# Side-chain choices in a minibinder against GTP cyclohydrolase I

The target was GTP cyclohydrolase I from Bacillaceae, possibly a single domain of it: MLVHETCSGLFTKPPVITTFPLDKTTSSDLVVIENIPFSSLCEHHFQPFVGTATIAYLPNDRVMGLSKGARVLDYFAARPQIQERLTNEVAAYLYEQLNAKGVFVIIKAEHYCMKVRGVKKHNSATITTASLGEIDKQDVLSSNQLATNLK

The starting design was a 73-residue minibinder: RRRRRRVRVRARRDGRRLYAYVIVLPDERRLPVAVDGPQPYTVRIISRDRGRPLTLEVFFDDDDDRVVVRVRN

The predicted pose of the binder on its target:
């Protein structure tokens, strides 16, 4: 396995998030970007975990380009990781870099190391969330299919 | 409101960078969405004071070499 490709985030700088000004007449609406695919490496077993993320944020004075959420996710995922830590790191970076009023990140992933005994098992996905600032989590959760399974 | 929820995509230049933004018709209210690449996205816009969430499907139309935004109702 080529360590540099899987762990490139350890050897590069975090991505610069391109933003655009928010017009004063533009409402400060909640933005929810859904179904962002990703993969990472479990630091305990060095096996992959693969899934999707939802990134929600409430803009203050700038809007993130739609491609940049995925870039941030991929940067922090490109290293040995724990799913909960990955979720927290993405949320923290976005909150700081966007000067957002609030950020809410949801990651749902399947862990390869969870396959056992060859029995057909249902729904082995793990869901983690992280939020910072002021954001109405219920607005994100009530209309997101991944979030309807949270307890 | 009884109006159909329609949007329009506009190109905008920020220095040398080109991006697309989305406005809601007929009011021409600008949504907080900046389309800066060809990858497809599903984006929900939720307003506290404006009724139902607005769901946008954003994708690249290879035939016309342009960004297309569709409203899902």
């Amino acid at each position: 396995m080529l360590v540099h490709e899987t762990c490139s985030g350890l050897f590069t700088k975090p991505p610069v998030i391109t933003t655009f000004p928010l017009d004063k007449t533009t409402s400060s609406d909640l933005v929810v970007i859904e179904n962002i695919p990703f993969s990472s490496l479990c630091e305990h077993h060095f096996q992959p975990f693969v899934g999707t993320a939802t990134i929600a944020y409430l803009p203050n004075d700038r809007v993130m380009g739609l491609s940049k959420g995925a870039r941030v996710l991929d940067y922090f995922a490109a290293r040995p990781q724990i799913q909960e830590r990955l979720t927290n790191e993405v949320a923290a970076y976005l909150y700081e870099q966007l000067n957002a009023k609030g950020v809410f990140v949801i990651i749902k992933a399947e862990h390869y190391c969870m396959k056992v005994r060859g029995v057909k098992k249902h729904n082995s996905a793990t869901i983690t969330t992280a939020s910072l600032g002021e954001i109405d989590k219920q607005d994100v959760l009530s209309s997101n299919q991944l979030a309807t399974n949270l307890k | 409101r009884r109006r159909r929820r329609r949007v329009r995509v506009r190109a905008r230049r920020d220095g040398r960078r080109l991006y697309a933004y989305v406005i809601v018709l007929p009011d021409e209210r600008r949504l907080p969405v900046a389309v800066d690449g060809p990858q497809p996205y599903t984006v929900r816009i939720i307003s506290r004071d404006r009724g139902r969430p607005l769901t946008l499907e954003v994708f690249f139309d290879d035939d016309d070499d342009r960004v297309v935004v569709r409203v899902r109702n």

The site took in the target's strand from L30 to E34, the helix-side residues G65 to K68, and a stretch around F20 that ran on to the loop at T26 and D29. Target D139 and V140 lay alongside. The binder's fourth strand paired with the target's strand, while the binder loop from P32 to D36 reached across to target F20, L66 and K68.

All structures and binding outcomes here were estimated by computation, and none was measured. Each variant carried one edit to the incumbent, the best design up to that point.

## The paired strand and the F20 patch

V43P replaced a valine in the binder's fourth strand that rested against target L66. As a result, a large amount of predicted affinity was lost. The proline still touched L66, and binder P32 shifted from target V31 to V63, while binder D14 left target F20. Proline fits poorly in a regular strand, so it probably distorted the segment that paired with the target.

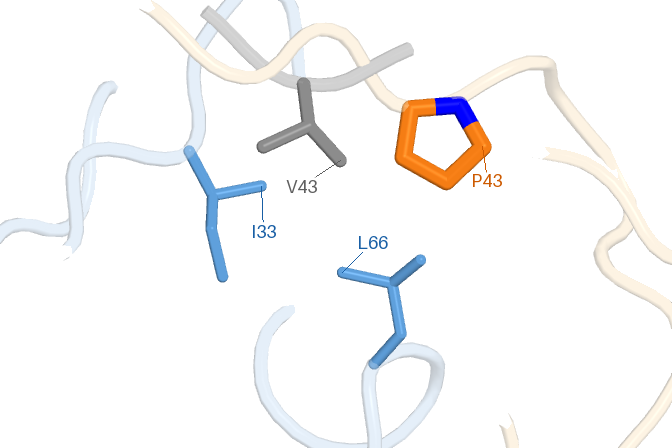
V43P near target I33 and L66, with the old binder laid onto the new pose, the old side chain in gray, the new one in orange and target residues in blue. Only one of the repeated predictions is pictured each time, with dashes for its possible hydrogen bonds; a bond that most other predictions lack is treated as absent in the text.

A34L enlarged a binder loop alanine that touched target F20 and made a backbone hydrogen bond with target L66. This form was predicted to grip the target less tightly. Leucine kept both interactions and reached target G65, but binder D14 and R30 came away from target F20 and T26. The extra bulk may have pushed the surrounding binder surface outward.

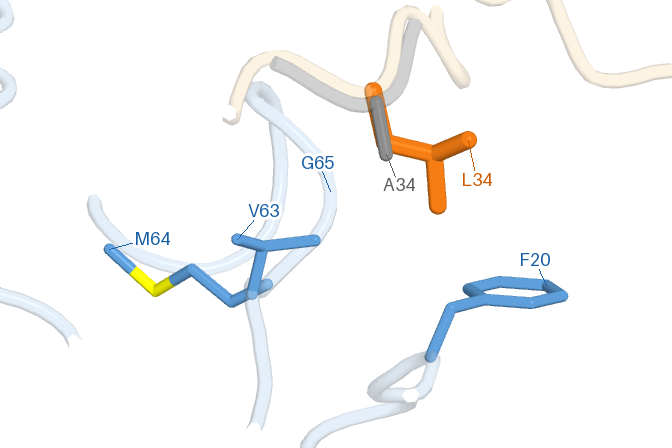
A34L beside target F20, V63, M64 and G65.

R44P changed a binder arginine in the paired strand. Its backbone hydrogen-bonded with target V32, and it also formed a salt bridge with target E34, bonded to the V140 backbone and lay against S143. Benchmarked against the incumbent, the variant ranked far lower for predicted binding. No reliable bound arrangement emerged. Proline has neither a backbone NH nor a charged side chain, so it likely undermined strand pairing and the salt bridge together.

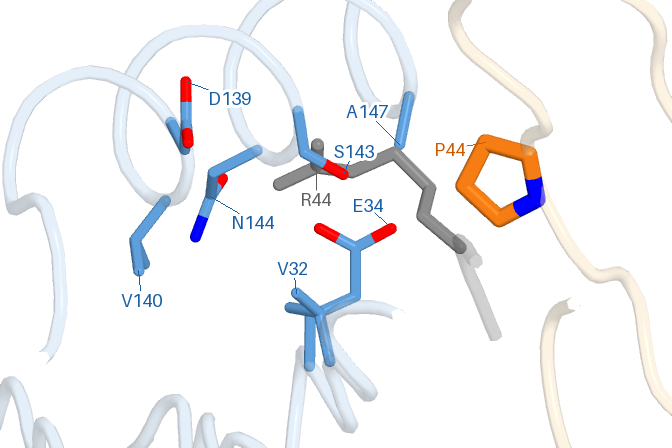
R44P with target V32, E34, D139, V140 and S143.

Y19E put an acid in place of a tyrosine in the binder's second strand that leaned on target F20. The substitution underperformed the incumbent in the predictions. Glutamate still reached F20, but the contacts of binder D14 with F20 and binder R30 with target T26 disappeared. A charged carboxylate was presumably a poorer partner for phenylalanine than another aromatic ring.

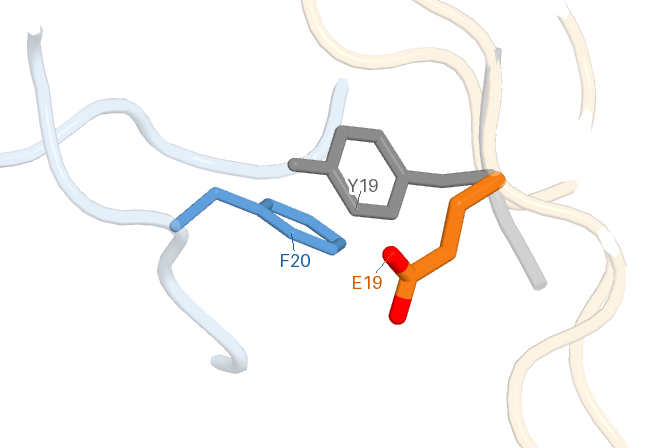
Y19E next to target F20.

## The third strand and the surroundings of L66

E28Y altered a residue in the binder's third strand that had no lasting contact with the target. Predicted affinity was probably lost, although this outcome was uncertain. Tyrosine did not engage the target either, and the only addition was a touch between binder Q39 and target S67. The contacts did not explain the result.

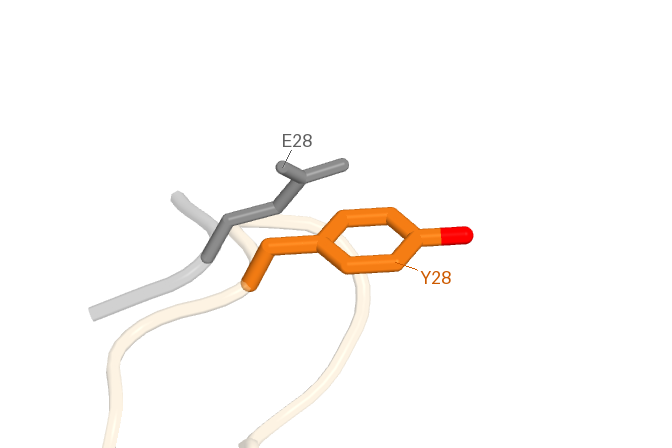
E28Y, with no target residue close enough to be drawn.

D36R reversed the charge of a binder loop aspartate. That residue sat against target G65, hydrogen-bonded to the backbone of L66 and S67 and to S67 itself, and formed a salt bridge with K68. The arginine form was predicted to hold the target far less tightly, and it could not be placed with confidence. Backbone NH groups near the start of a helix often favor a small, negatively charged acceptor. Arginine could not fill that role, and it would also bring positive charge toward K68.

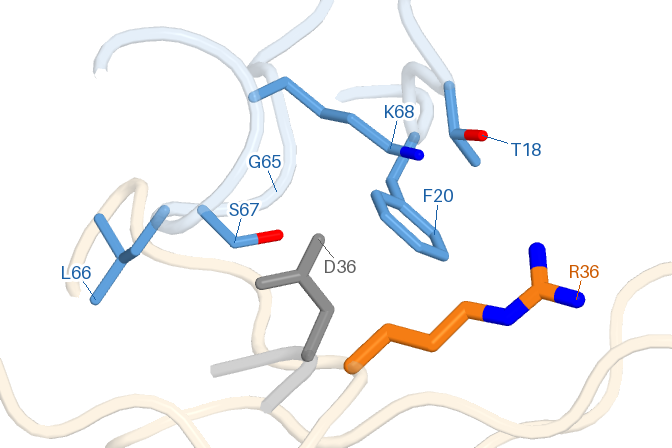
D36R with target F20, G65, L66, S67 and K68.

V43Y put a large aromatic side chain where the binder's valine met target L66. Compared with the incumbent, it ranked much lower for predicted binding. Tyrosine kept L66 and added target I33, and binder P32, Y41 and S47 picked up target V63, I33 and D29, respectively. However, binder Y19, R30 and P32 lost target F20, T26 and V31. The ring seemed to have shifted the binder's seating. Together with the proline result, this suggested that position 43 suited a compact residue that favors strands.

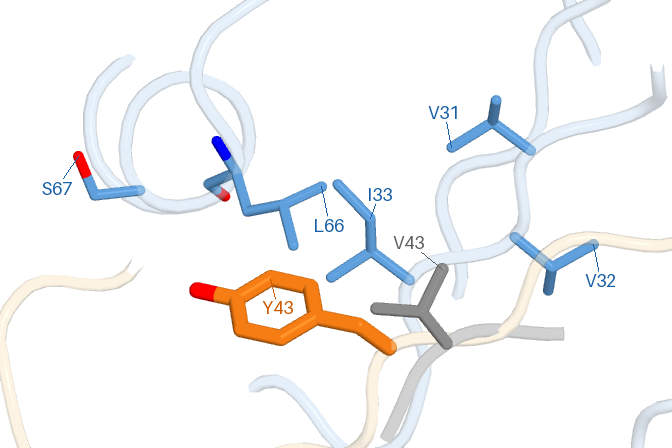
V43Y among target V31, V32, I33, L66 and S67.

D36I exchanged the binder aspartate, with its polar bonds to target L66, S67 and K68, for a branched hydrocarbon. The substitution fell far short of the incumbent in predicted binding and gave no dependable model of the complex. Isoleucine brought no positive charge, so repulsion from K68 could not be the whole explanation at this position. Losing the carboxylate was the likelier shared cause.

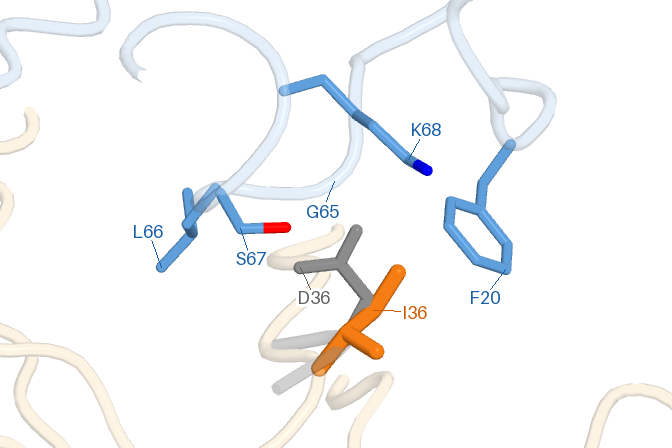
D36I with target F20, G65, L66, S67 and K68.

D36A trimmed the same binder side chain to a methyl group, removing the part that bonded to the target's L66 to K68 segment. Predicted affinity dropped sharply, and again the binder found no convincing placement. Alanine was too small for crowding to be a plausible cause. Long, branched and small replacements had all fared alike, which pointed to the aspartate's charge and hydrogen bonding as an anchor for the interface.

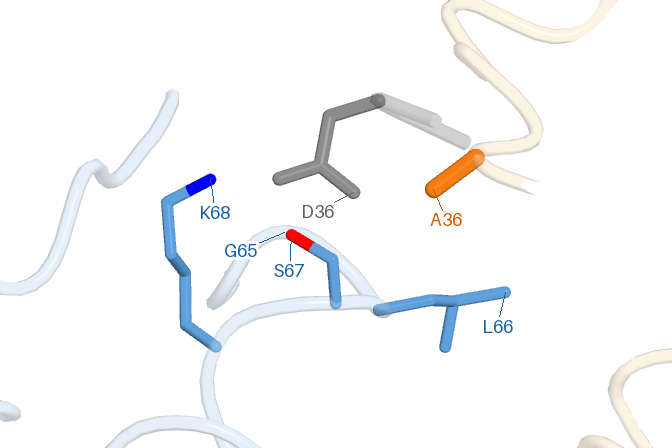
D36A laid onto the earlier design's pose, beside target G65, L66, S67 and K68.

R30Y replaced an arginine in the binder's third strand that lay against target T26. The tyrosine form was expected to bind less tightly. It rested on target D23 and made a backbone hydrogen bond to T26. Elsewhere, binder Y41 gained target I33 and binder D14 lost target F20. With target D23 and D29 in this region, giving up a positive charge may have cost more than the ring returned.

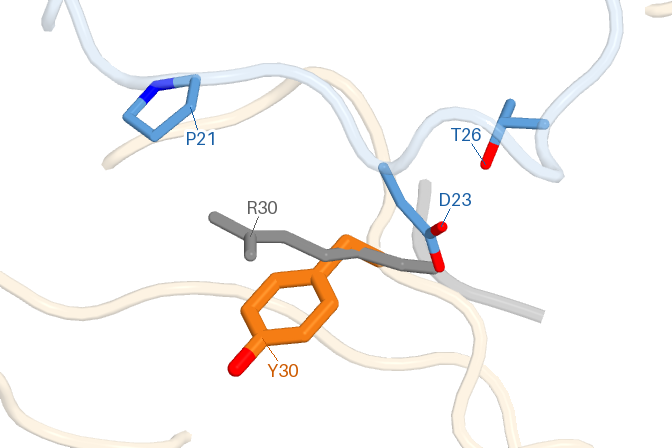
R30Y near target P21, D23 and T26.

## The two ends of the fourth strand

I46V shortened by one carbon a binder residue that paired with the backbone of target L30 and nestled against L30 and D139. Set against the incumbent, the variant ranked higher for predicted binding and took its place. Valine preserved all of those interactions. In addition, binder R44 hydrogen-bonded to the target D139 backbone, the binder R30 backbone bonded to target S27, and binder D36 settled against target S67. The smaller side chain may have let the strand sit closer while keeping the branched shape that strands favor.

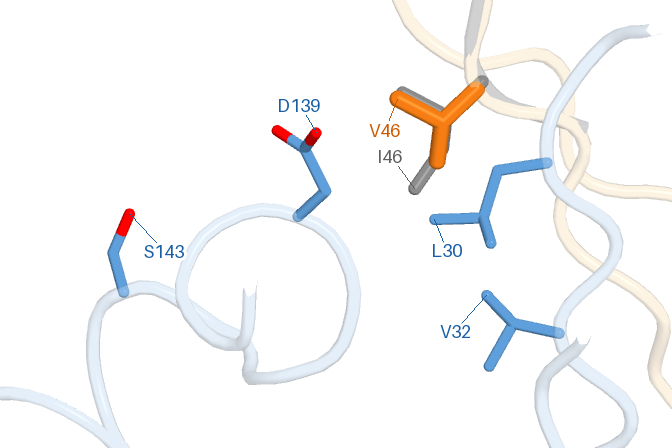
I46V with target L30, V32, D139 and S143.

Y41H, made on the design carrying I46V, changed a binder tyrosine that touched target L66 and S67 at the other end of the strand. The substitution outperformed the incumbent in the predictions, so I46V+Y41H was carried forward. Histidine stayed on L66 but no longer touched S67, and binder D36 gained a contact with target F20. A smaller ring possibly gave the loop carrying D36 more room to settle.

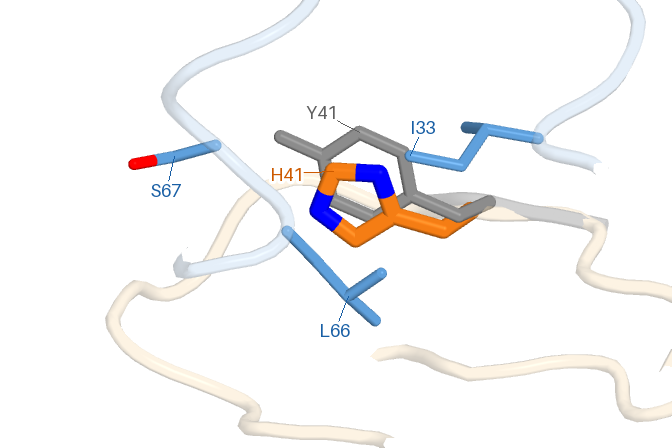
Y41H beside target I33, L66 and S67.

## The rim of the site and the strand's side chains

R17H replaced an arginine in the binder's second strand that lay against target T18. With this edit, predicted affinity was lost. Histidine made no persistent contact with the target, and binder D36 no longer touched target F20. The shorter side chain probably could not span the distance to T18.

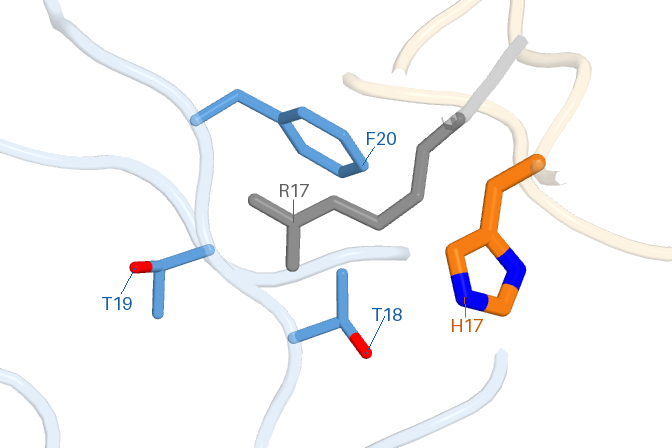
R17H near target T18, T19 and F20.

H41R swapped the binder histidine on target L66 for a long, positively charged side chain. This form was predicted to grip the target much less tightly. Arginine did not stay in contact with the target, and the touch between binder D36 and target F20 also went. Both tyrosine and histidine had held L66, so the position seemed to favor a ring, with the smaller one fitting best.

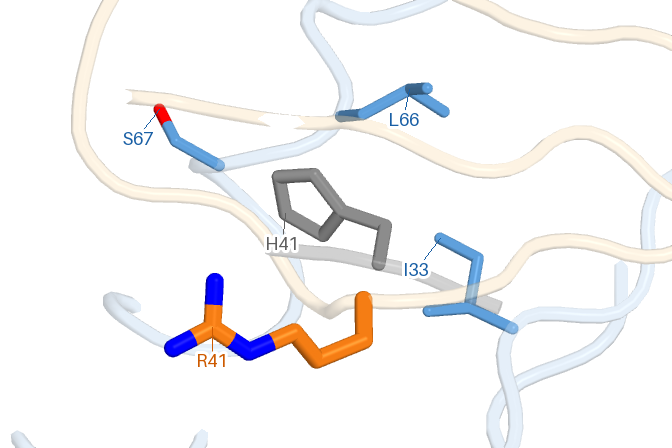
H41R with target I33, L66 and S67.

I45L moved the branch point of a side chain in the binder's paired strand that covered target D29 and V31. Relative to the incumbent, the variant ranked far lower for predicted binding. Leucine kept V31 but lost D29, and binder D36 came off target F20. Since the two residues are isomers, shape was the likely cause. Isoleucine branches next to the backbone, which favors a strand and may have positioned it to reach both target residues.

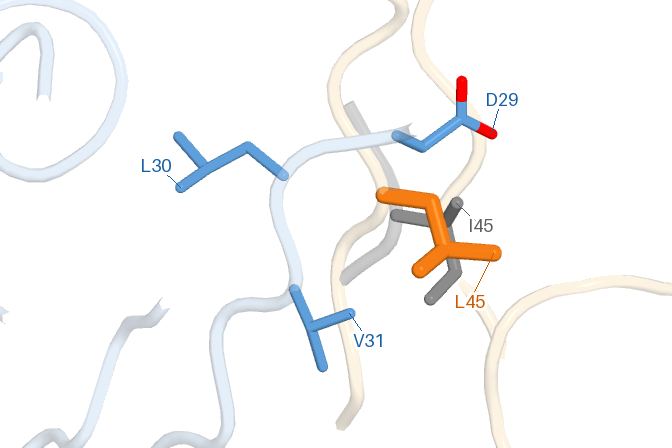
I45L against target D29, L30 and V31.

R48K exchanged one positive side chain for another in the binder loop after the fourth strand, where arginine had no regular target partner. The substitution roughly matched the incumbent in predicted binding and was not kept. Lysine also stayed clear of the target. An exchange that preserved charge at an unengaged position apparently changed little.

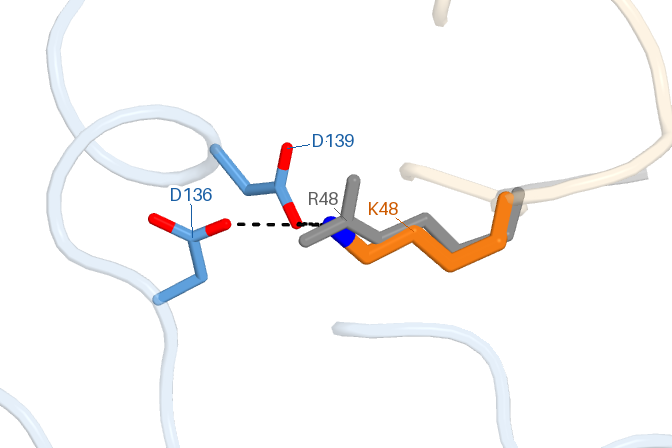
R48K near target D136 and D139.

L31Y enlarged a binder loop leucine that only grazed target D29. The result was a large loss of predicted affinity. Tyrosine likewise just brushed D29, while binder P32 gained target V63, and binder R17 and D36 lost target T18 and F20. The position's own contacts did not account for so large a drop. The leucine may have helped shape the binder loop that followed it.

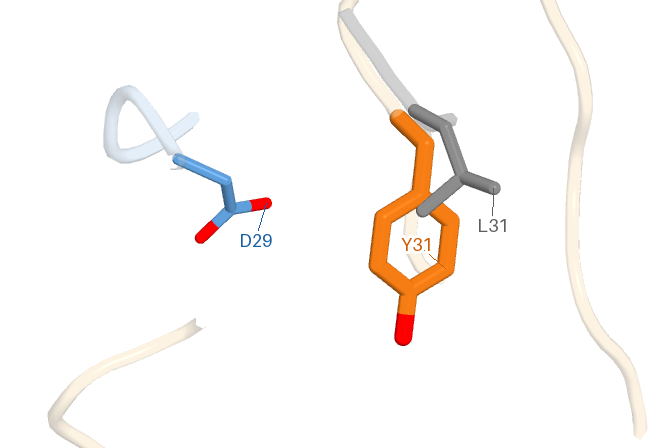
L31Y beside target D29.

## The resulting interface

The best design overall was I46V+Y41H, which ranked far above the starting design for predicted binding and had a confidently modelled interface: RRRRRRVRVRARRDGRRLYAYVIVLPDERRLPVAVDGPQPHTVRIVSRDRGRPLTLEVFFDDDDDRVVVRVRN

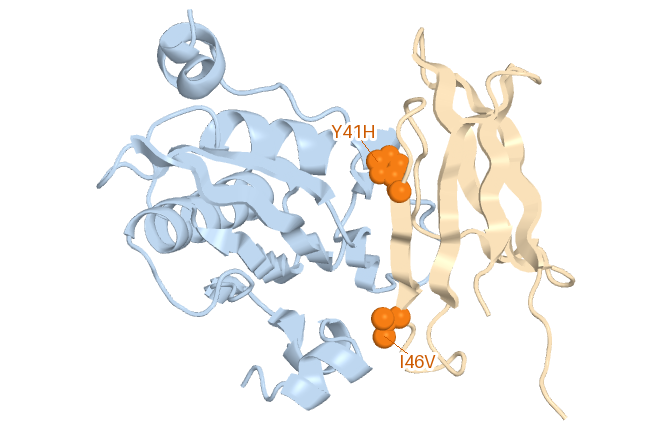
The whole final complex, with the target in pale blue, the binder in pale orange and the side chains that differ from the start as orange spheres.

The predictions favored a binder that paired a regular strand with target L30 to E34 and offered a carboxylate to target L66, S67 and K68. Binder D36 supplied that carboxylate, and none of the replacements tried could stand in for it. Binder R44 joined backbone pairing at target V32 to a salt bridge with target E34. Around it, the strand did best with side chains branched next to the backbone: valine at 43, isoleucine at 45 and valine at 46. At binder position 41, a small ring was preferred against target L66.

Near target F20, the predictions favored a small residue at binder position 34 and an aromatic one at 19. At the rim they favored arginine at binder positions 17 and 30, the latter forming a salt bridge with target D23 in the final model. The changes to avoid were proline in the paired strand, loss of the acid at 36, arginine at 41, leucine at 45, and added bulk at 31, 34 or 43. Larger side chains sometimes made new contacts while predicted binding fell, and both predicted gains came from slightly smaller residues that kept their main target partners.